Biochemist: The target is a DUF4160 domain-containing protein from Azospirillum sp. TSO22-1, with this sequence: MPTVHRQDGFRFYFYSHEPNEPAHVHVDRSGASAKVWLTPVQVAVNMGYSAHELTEVLRIVRGRREKLLEEWHGFFGTQG

The starting binder is this nanobody: QVQLQESGGGLVQAGGSLRLSCAASGNTVSDMHMGWYRQAPGKEREFVAAILTSGRTNYADSVKGRFTISRDNAKNTVYLQMNSLKPEDTAVYYCASDDRLYWGQGTQVTVSS

Predicted structure:
Amino acid sequence: MPTVHRQDGFRFYFYSHEPNEPAHVHVDRSGASAKVWLTPVQVAVNMGYSAHELTEVLRIVRGRREKLLEEWHGFFGTQG
Amino acid sequence: QVQLQESGGGLVQAGGSLRLSCAASGNTVSDMHMGWYRQAPGKEREFVAAILTSGRTNYADSVKGRFTISRDNAKNTVYLQMNSLKPEDTAVYYCASDDRLYWGQGTQVTVSS
Repeated sequence: MPTVHRQDGFRFYFYSHEPNEPAHVHVDRSGASAKVWLTPVQVAVNMGYSAHELTEVLRIVRGRREKLLEEWHGFFGTQG
Repeated sequence: QVQLQESGGGLVQAGGSLRLSCAASGNTVSDMHMGWYRQAPGKEREFVAAILTSGRTNYADSVKGRFTISRDNAKNTVYLQMNSLKPEDTAVYYCASDDRLYWGQGTQVTVSS
């Protein structure tokens, strides 16, 4: 599970297997996890974050959306 | 494709216990984050408990100390042990994975006073 960013105790990462899904990022902190779509930025799954924590996660993801997309395509090999 | 099947729901008196099961097929439960959610009539679906691929667990405040999430990798199954049940725990309980966003069909838990 490659880590692509760390901020404020959050770990942003991808699952290692090739997904059949749109670009997204997993975000973990202190046993909570969220899956967040990147196009557009939207929570797919929330596993234990409060509404306040999720707002903070989304702010970070929105600010890094283009970089996270670049890392997604670089890791999963959009061959072209 | 991942398919999730919940079971173990039923009618139970307050103070009682139930164990819910979530059997997965298509993917391995240890390779994805797994969670339990619940939805009471007229309410939004709410988070109950999660078990991450690492084995770390986390719980909604309303169930901490009463519910325990676990998994049995040999049976490819996730469990929710629910103790000290309250009428407020009455809901349809859903199992979910975060890999390809699959949801189960739900199992009804009814806690009578």

Where do they meet?

Structural biologist: On a set of target strands bearing Tyr13, His26, Ser33, Lys35 and Val45 to Met47, and on loops bearing Met1, Tyr15, His17, Glu21, Gly31 and Gly48. The nanobody uses its CDR loops and part of its framework. Numbering is sequential along each chain, with no antibody scheme. Every structure and binding effect here is computed, not measured. Each step makes substitutions in the current lead, the best nanobody so far, and is compared with it.

Biochemist: The first step combines His33Leu in CDR1, Asn58Leu in CDR2 and Asp99Gln in CDR3. What happens?

Structural biologist: His33 hydrogen-bonds to target Tyr13, Tyr15 and Ser33 and rests on Met47. Asn58 bonds to the target backbone at Gly31 and Met47, and Asp99 to target His17. Predicted binding is greatly reduced, with no reliable pose. Leucine side chains cannot hydrogen-bond, which may matter, but no single substitution can be blamed.

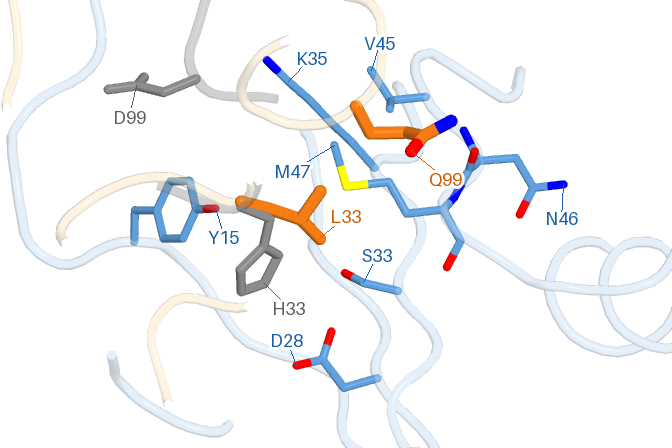
His33Leu and Asp99Gln, overlaid on the earlier pose near target Tyr15, Ser33 and Met47, with old side chains gray, new ones orange and target residues blue. In every panel, a dashed line is a polar contact in that particular model; the text follows the consensus of the predictions, so the two can differ.

Biochemist: What about Ala96His with Ser97Gln, in CDR3?

Structural biologist: Both small residues just graze target Met47. The pair comes out far behind in the prediction. His96 reaches target Val45 and Gln97 finds no stable partner, while binder residues 33, 52 and 53 lose contacts. The added bulk probably shifts the nanobody.

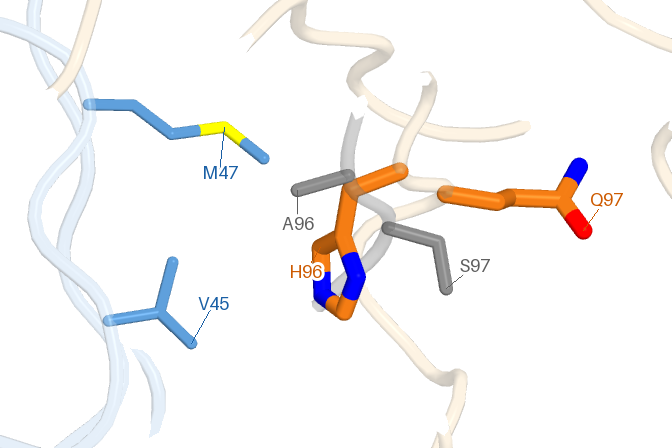
Ala96His and Ser97Gln beside target Val45 and Met47.

Biochemist: And His33Gln alone?

Structural biologist: That replaces the ring bonded to target Tyr13 and Ser33, whose backbone bonds to Tyr15. Predicted affinity decreases sharply. Glutamine still reaches target Tyr13, Ser33 and Met47, but the Tyr15 bond is gone. Polarity alone seems insufficient, and a long, flexible side chain may fit poorly.

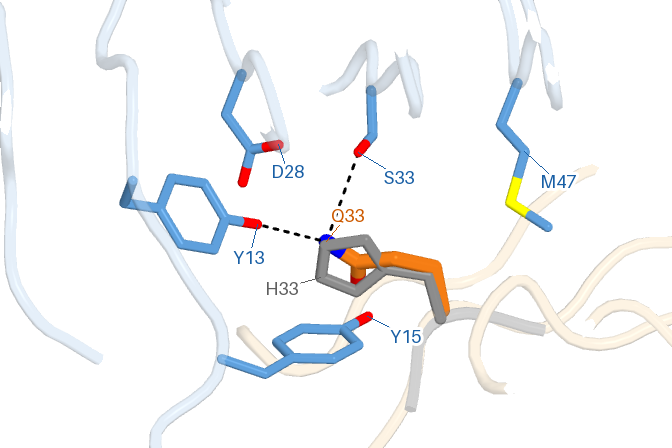
His33Gln among target Tyr13, Tyr15, Ser33 and Met47.

Biochemist: How does Asn58Arg fare?

Structural biologist: Asn58 lies against target Gly31, bonding to the backbone there and at Met47. Predicted binding is essentially unchanged, so the current lead stays. Arginine bonds to the backbone of target Ser30 and Gly48 and forms a salt bridge with Glu53, apparently trading one set of polar contacts for an equivalent one.

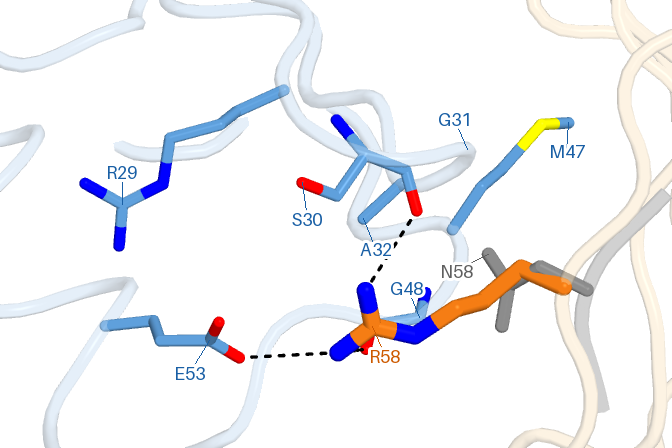
Arg replacing Asn58 near target Ser30, Gly48 and Glu53.

Biochemist: And Leu52Tyr, in CDR2?

Structural biologist: Leu52 nestles against target Gly31 and Ser33. Predicted binding is much weaker, and the complex has no dependable arrangement. A large ring may not fit so close to the target's backbone.

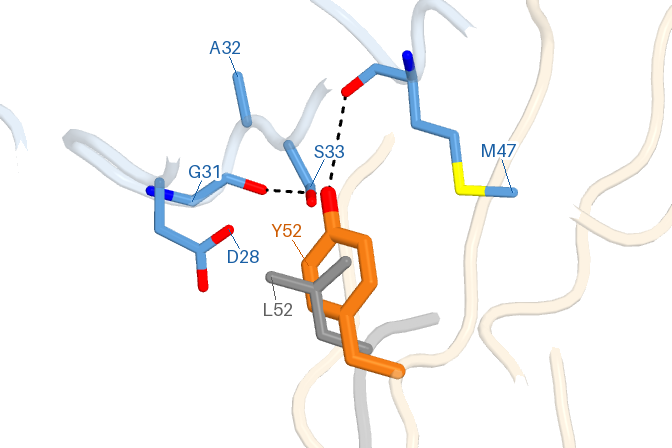
Leu52Tyr beside target Asp28, Gly31 and Ser33.

Biochemist: What does Leu101Asn do in CDR3?

Structural biologist: Leu101 makes a hydrophobic contact with target Val45. The substitution is predicted to be beneficial, and this variant becomes the current lead. Asn101 gives up that contact and hydrogen-bonds to target Lys35. An amide oxygen suits lysine's charged tip, which probably explains the gain.

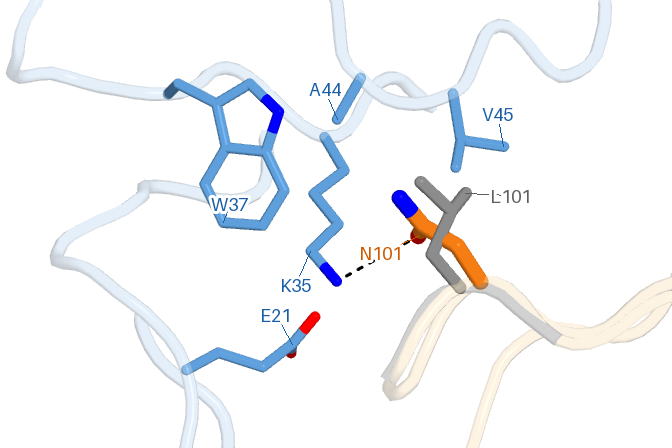
Leu101Asn near target Lys35 and Val45.

Biochemist: Then Thr53Asn in CDR2 with Ser97Ala?

Structural biologist: Thr53 leans on target Met1, while Ser97 has no lasting target contact. Predicted affinity decreases greatly, and no convincing pose emerges. Asparagine may suit methionine less well, or Ser97 may support its own loop, but the contacts cannot settle it.

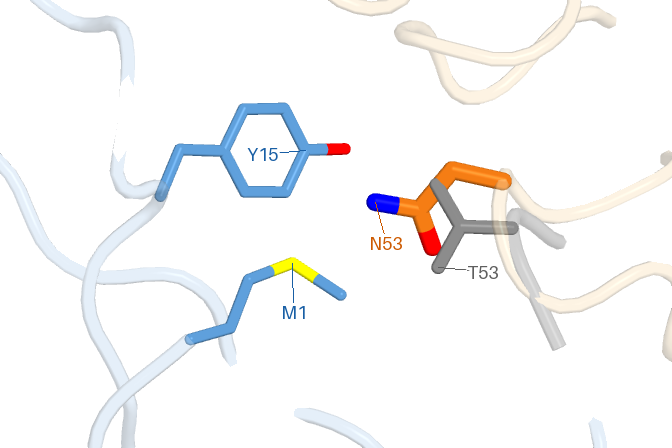
Thr53Asn near target Met1 and Tyr15.

Biochemist: What about His33Asn with Arg56Ser in CDR2?

Structural biologist: His33 bonds to target Tyr13 and Ser33, and through its backbone to Tyr15. Arg56 only brushes target Ser30 and Gly31. Predicted binding is improved, and both substitutions enter the current lead. Asn33 keeps those bonds and adds a side-chain bond to target Tyr15, while Ser56 remains peripheral. Binder Asn58 also switches its backbone bonding to target Gly48. The short amide plausibly fits better, though neither substitution is tested alone.

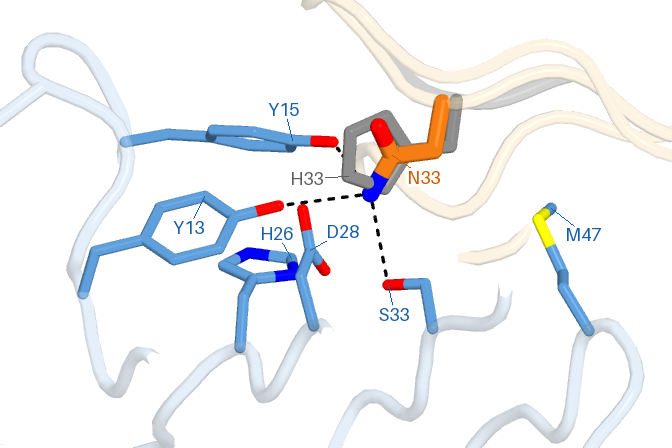
His33Asn among target Tyr13, Tyr15, Ser33 and Met47.

Biochemist: How about Asn33His, Thr53Ile and Asp99Arg together?

Structural biologist: Asn33 bonds to target Tyr13, Tyr15 and Ser33, and Thr53 touches Met1. Asp99 bonds to target His17 but lies near the similarly charged Glu18 and Glu21. The variant comes out behind in the prediction. Arg99 removes that repulsion and Ile53 reaches target Tyr15, but residue 33 no longer bonds to Tyr15 and binder Met32 loses contact with it. Those losses may outweigh the gains.

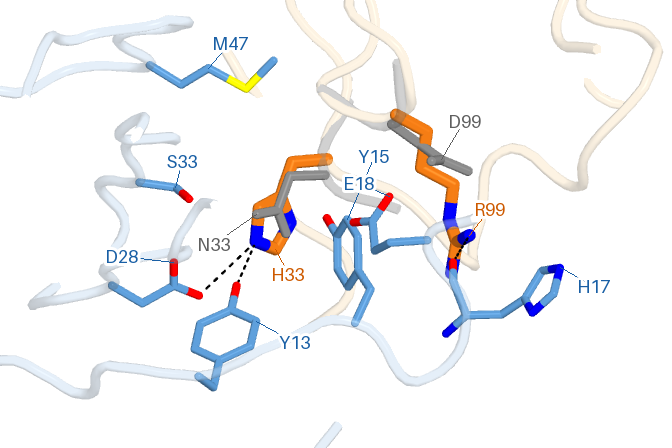
Asn33His and Asp99Arg near target Tyr13, Tyr15, His17 and Glu18.

Biochemist: And Leu52His, Ser56Asn and Ala96Thr?

Structural biologist: Leu52 sits against target Gly31 and Ser33, Ser56 grazes Gly31, and Ala96 grazes Met47. The combination is predicted to be strongly deleterious. All the new side chains make only glancing contact, and binder Met32 and Asn33 lose packing. Losing the leucine is a plausible cause, though it is not isolated.

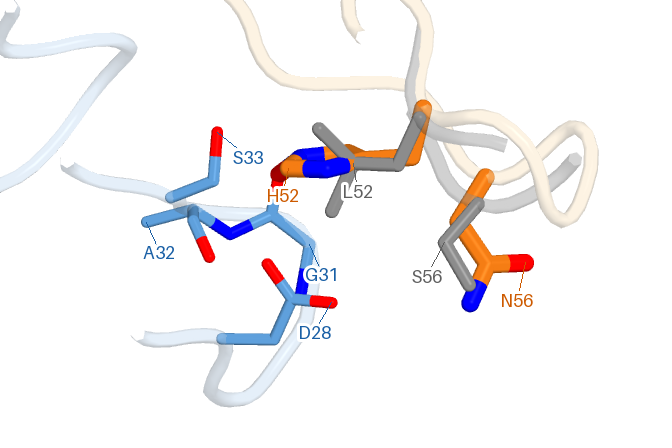
Leu52His and Ser56Asn near target Asp28, Gly31 and Ser33.

Biochemist: What if Asn33His and Thr53Ile come with Asp99 left in place?

Structural biologist: The starting contacts are again Asn33's hydrogen bonds and Thr53's hold on target Met1. Predicted binding is weaker, so the earlier decline does not require Arg99. Ile53 touches target Met1 and Tyr15, but the side-chain bond from residue 33 to Tyr15 disappears, as does binder Met32's contact. That fits a preference for Asn33, although Ile53 could be responsible.

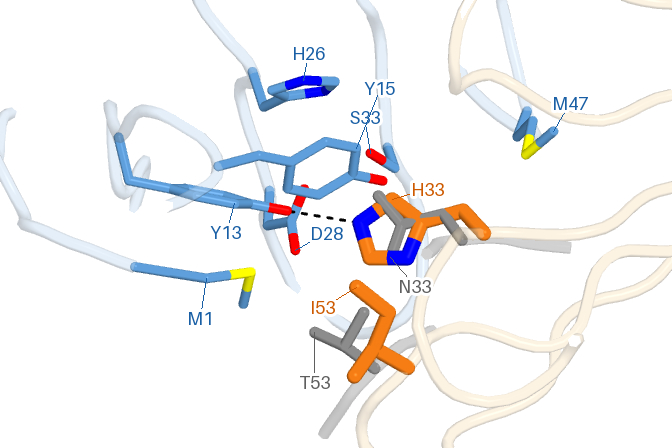
Asn33His and Thr53Ile around target Met1, Tyr13 and Tyr15.

Biochemist: Now Asn27Phe in CDR1 with Leu52Ile?

Structural biologist: Asn27 hydrogen-bonds to target His17, and Leu52 contacts target Gly31 and Ser33. Predicted affinity decreases. Phe27 makes no consistent contact, and Ile52 keeps only Gly31. Either loss might account for it.

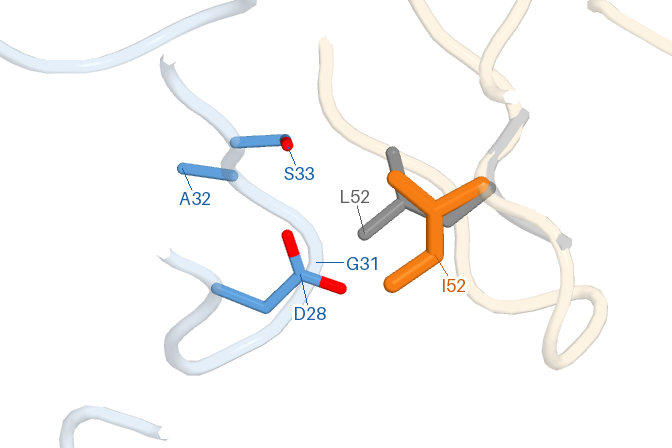
Leu52Ile near target Gly31 and Ser33.

Biochemist: And Leu52Ile by itself?

Structural biologist: It replaces the same leucine against target Gly31 and Ser33, and is predicted to be roughly neutral, so the current lead stands. Ile52 packs against target Asp28 and Gly31, suggesting that an aliphatic residue of this size suffices. That points to Asn27Phe as the likely cost in the previous step.

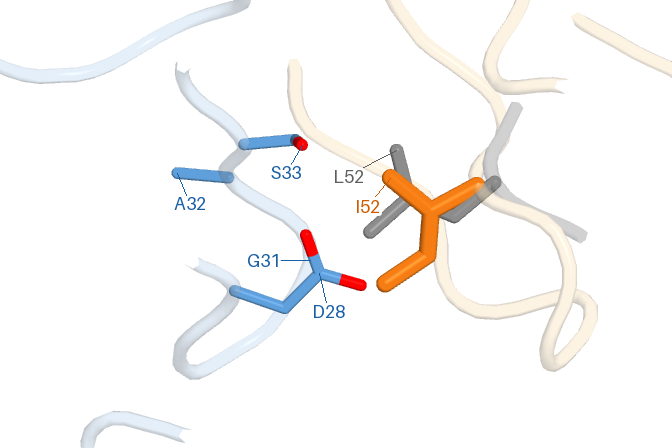
Leu52Ile beside target Asp28, Gly31 and Ser33.

Biochemist: What about Arg100Gly in CDR3?

Structural biologist: Arg100 lies against target Glu21. Predicted binding is about unchanged, and the substitution is not kept. Gly100 bonds to Glu21 through its backbone, so the arginine side chain seems dispensable despite the acid beside it.

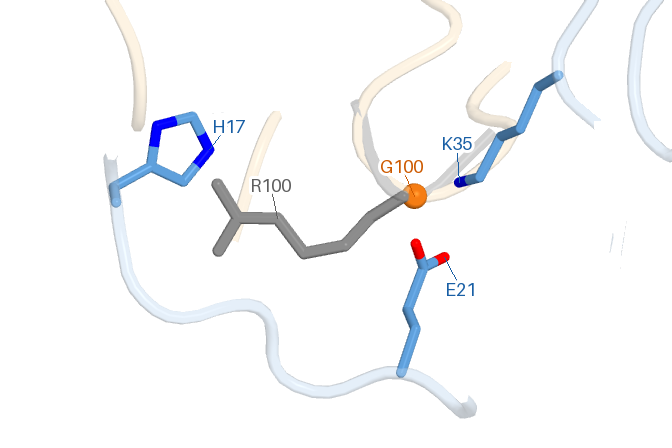
Arg100Gly near target His17, Glu21 and Lys35.

Biochemist: And Asp31Ser, Thr57Ser and Asp99Gly, one in each CDR?

Structural biologist: Asp31 skims target Met1, Tyr15 and His17, and Thr57 skims Gly31. Asp99 contacts target Tyr15 and bonds to His17. Predicted binding is reduced. Ser31 gains a backbone bond to target His17 and Ser57 stays marginal, but Gly99 hardly engages anything, and binder Asn101 loses its bond to target Lys35. Glycine may loosen CDR3, though the other substitutions could contribute.

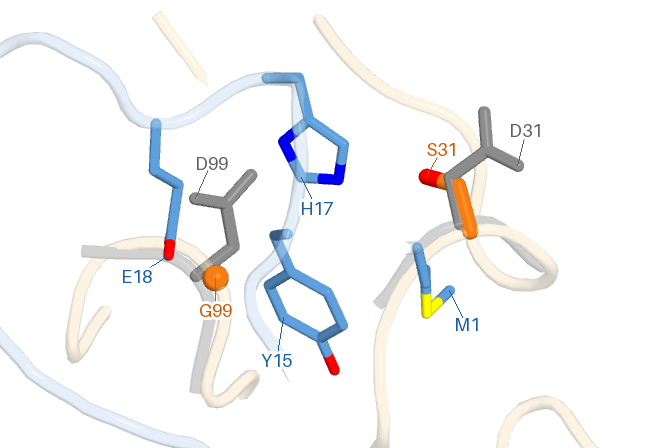
Asp99Gly and Asp31Ser near target Tyr15, His17 and Glu18.

Biochemist: What does Asn58Leu do alone?

Structural biologist: Asn58 touches target Gly31 and bonds to the backbone of Gly48. The variant comes out behind in the prediction. Leu58 contacts target Gly31 and Ala32 but cannot make that bond. Since arginine was tolerated, the position probably needs a hydrogen-bond donor more than a particular size.

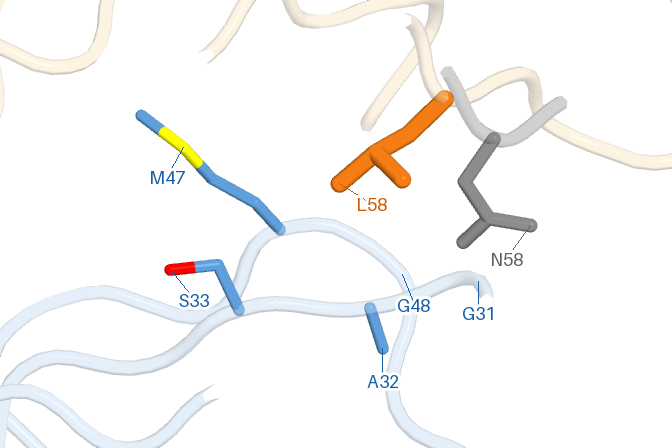
Asn58Leu near target Gly31, Ala32 and Gly48.

Biochemist: How about Asp99Phe, Arg100Gly and Tyr102Met, all in CDR3?

Structural biologist: Asp99 contacts target Tyr15 and His17, close to the acidic Glu18 and Glu21. Arg100 touches target Glu21, and Tyr102 has no regular partner. Predicted affinity increases, and all three join the current lead. Phe99 spreads across target Tyr15, His17, Glu18 and Pro19, and binder Asp98 gains packing against target Lys35. Gly100 makes only light contact and was neutral alone, while Met102 has no steady contact. Replacing a repelled charge with a broad ring is the likeliest explanation, but Phe99 is never tested separately.

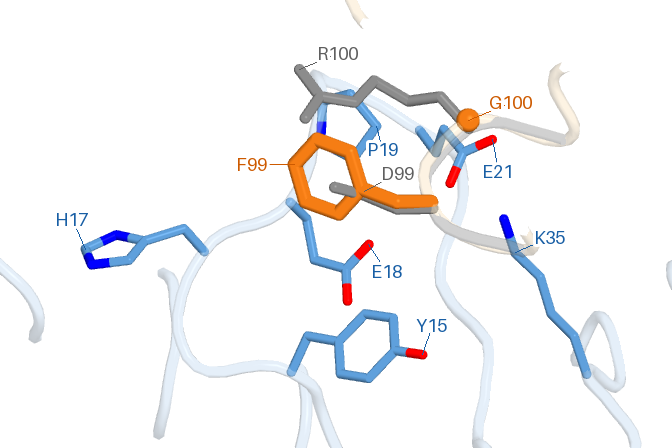
Asp99Phe and Arg100Gly beside target Tyr15, His17, Glu18, Pro19 and Glu21.

Biochemist: And Asn58Leu in this background?

Structural biologist: Asn58 still touches target Gly31 and bonds to the Gly48 backbone. Predicted binding is far weaker, with no trustworthy pose. The lost hydrogen bond may again matter, though the contacts do not explain why the penalty is larger.

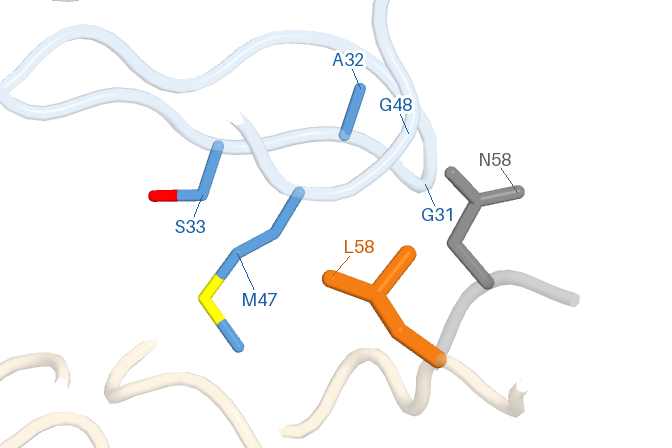
Asn58Leu beside target Gly31, Met47 and Gly48.

Biochemist: Which design is best overall?

Structural biologist: The one carrying His33Asn, Arg56Ser, Asp99Phe, Arg100Gly, Leu101Asn and Tyr102Met. Its predicted binding is much stronger than the starting nanobody's, and its interface is modelled with confidence. Its sequence is: QVQLQESGGGLVQAGGSLRLSCAASGNTVSDMNMGWYRQAPGKEREFVAAILTSGSTNYADSVKGRFTISRDNAKNTVYLQMNSLKPEDTAVYYCASDFGNMWGQGTQVTVSS

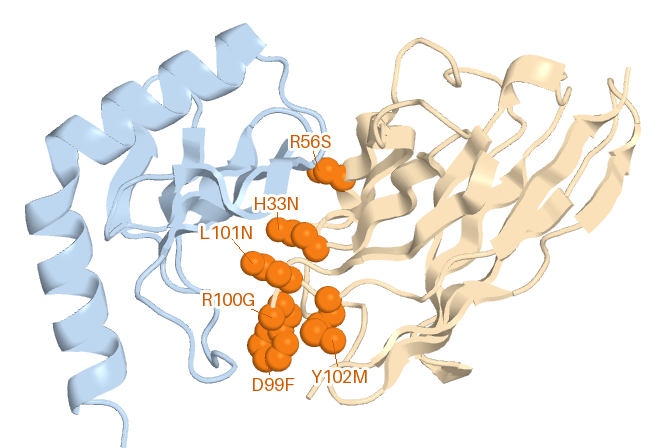
The whole final complex, with the target pale blue, the binder pale orange and side chains that differ from the start as orange spheres.

Biochemist: So what does this target want from a binder?

Structural biologist: The predictions favor well-placed polar groups with close packing around them. Binder position 33 seems best served by a short amide reaching target Tyr13, Tyr15 and Ser33. Position 58 wants a donor for the target's backbone, either asparagine or arginine. Asparagine at 101 suits target Lys35, leucine or isoleucine at 52 suits the surface around Gly31, and the best design has an aromatic ring at 99 covering the target's Tyr15 to Pro19 loop. Asn27, which can bond to target His17, appears worth keeping.

Other binder residues carry the interface without having been varied. Asp98 bonds to target Tyr15, His26 and Lys35, Tyr37 bonds to the backbone of target Asn46, and Phe47 and Ala50 rest on target Met47.

The predictions argue against glutamine at 33, tyrosine at 52 and leucine at 58. With less certainty, because those substitutions came in groups, they also disfavor added bulk at 96 and 97, histidine at 52, phenylalanine at 27 and glycine at 99.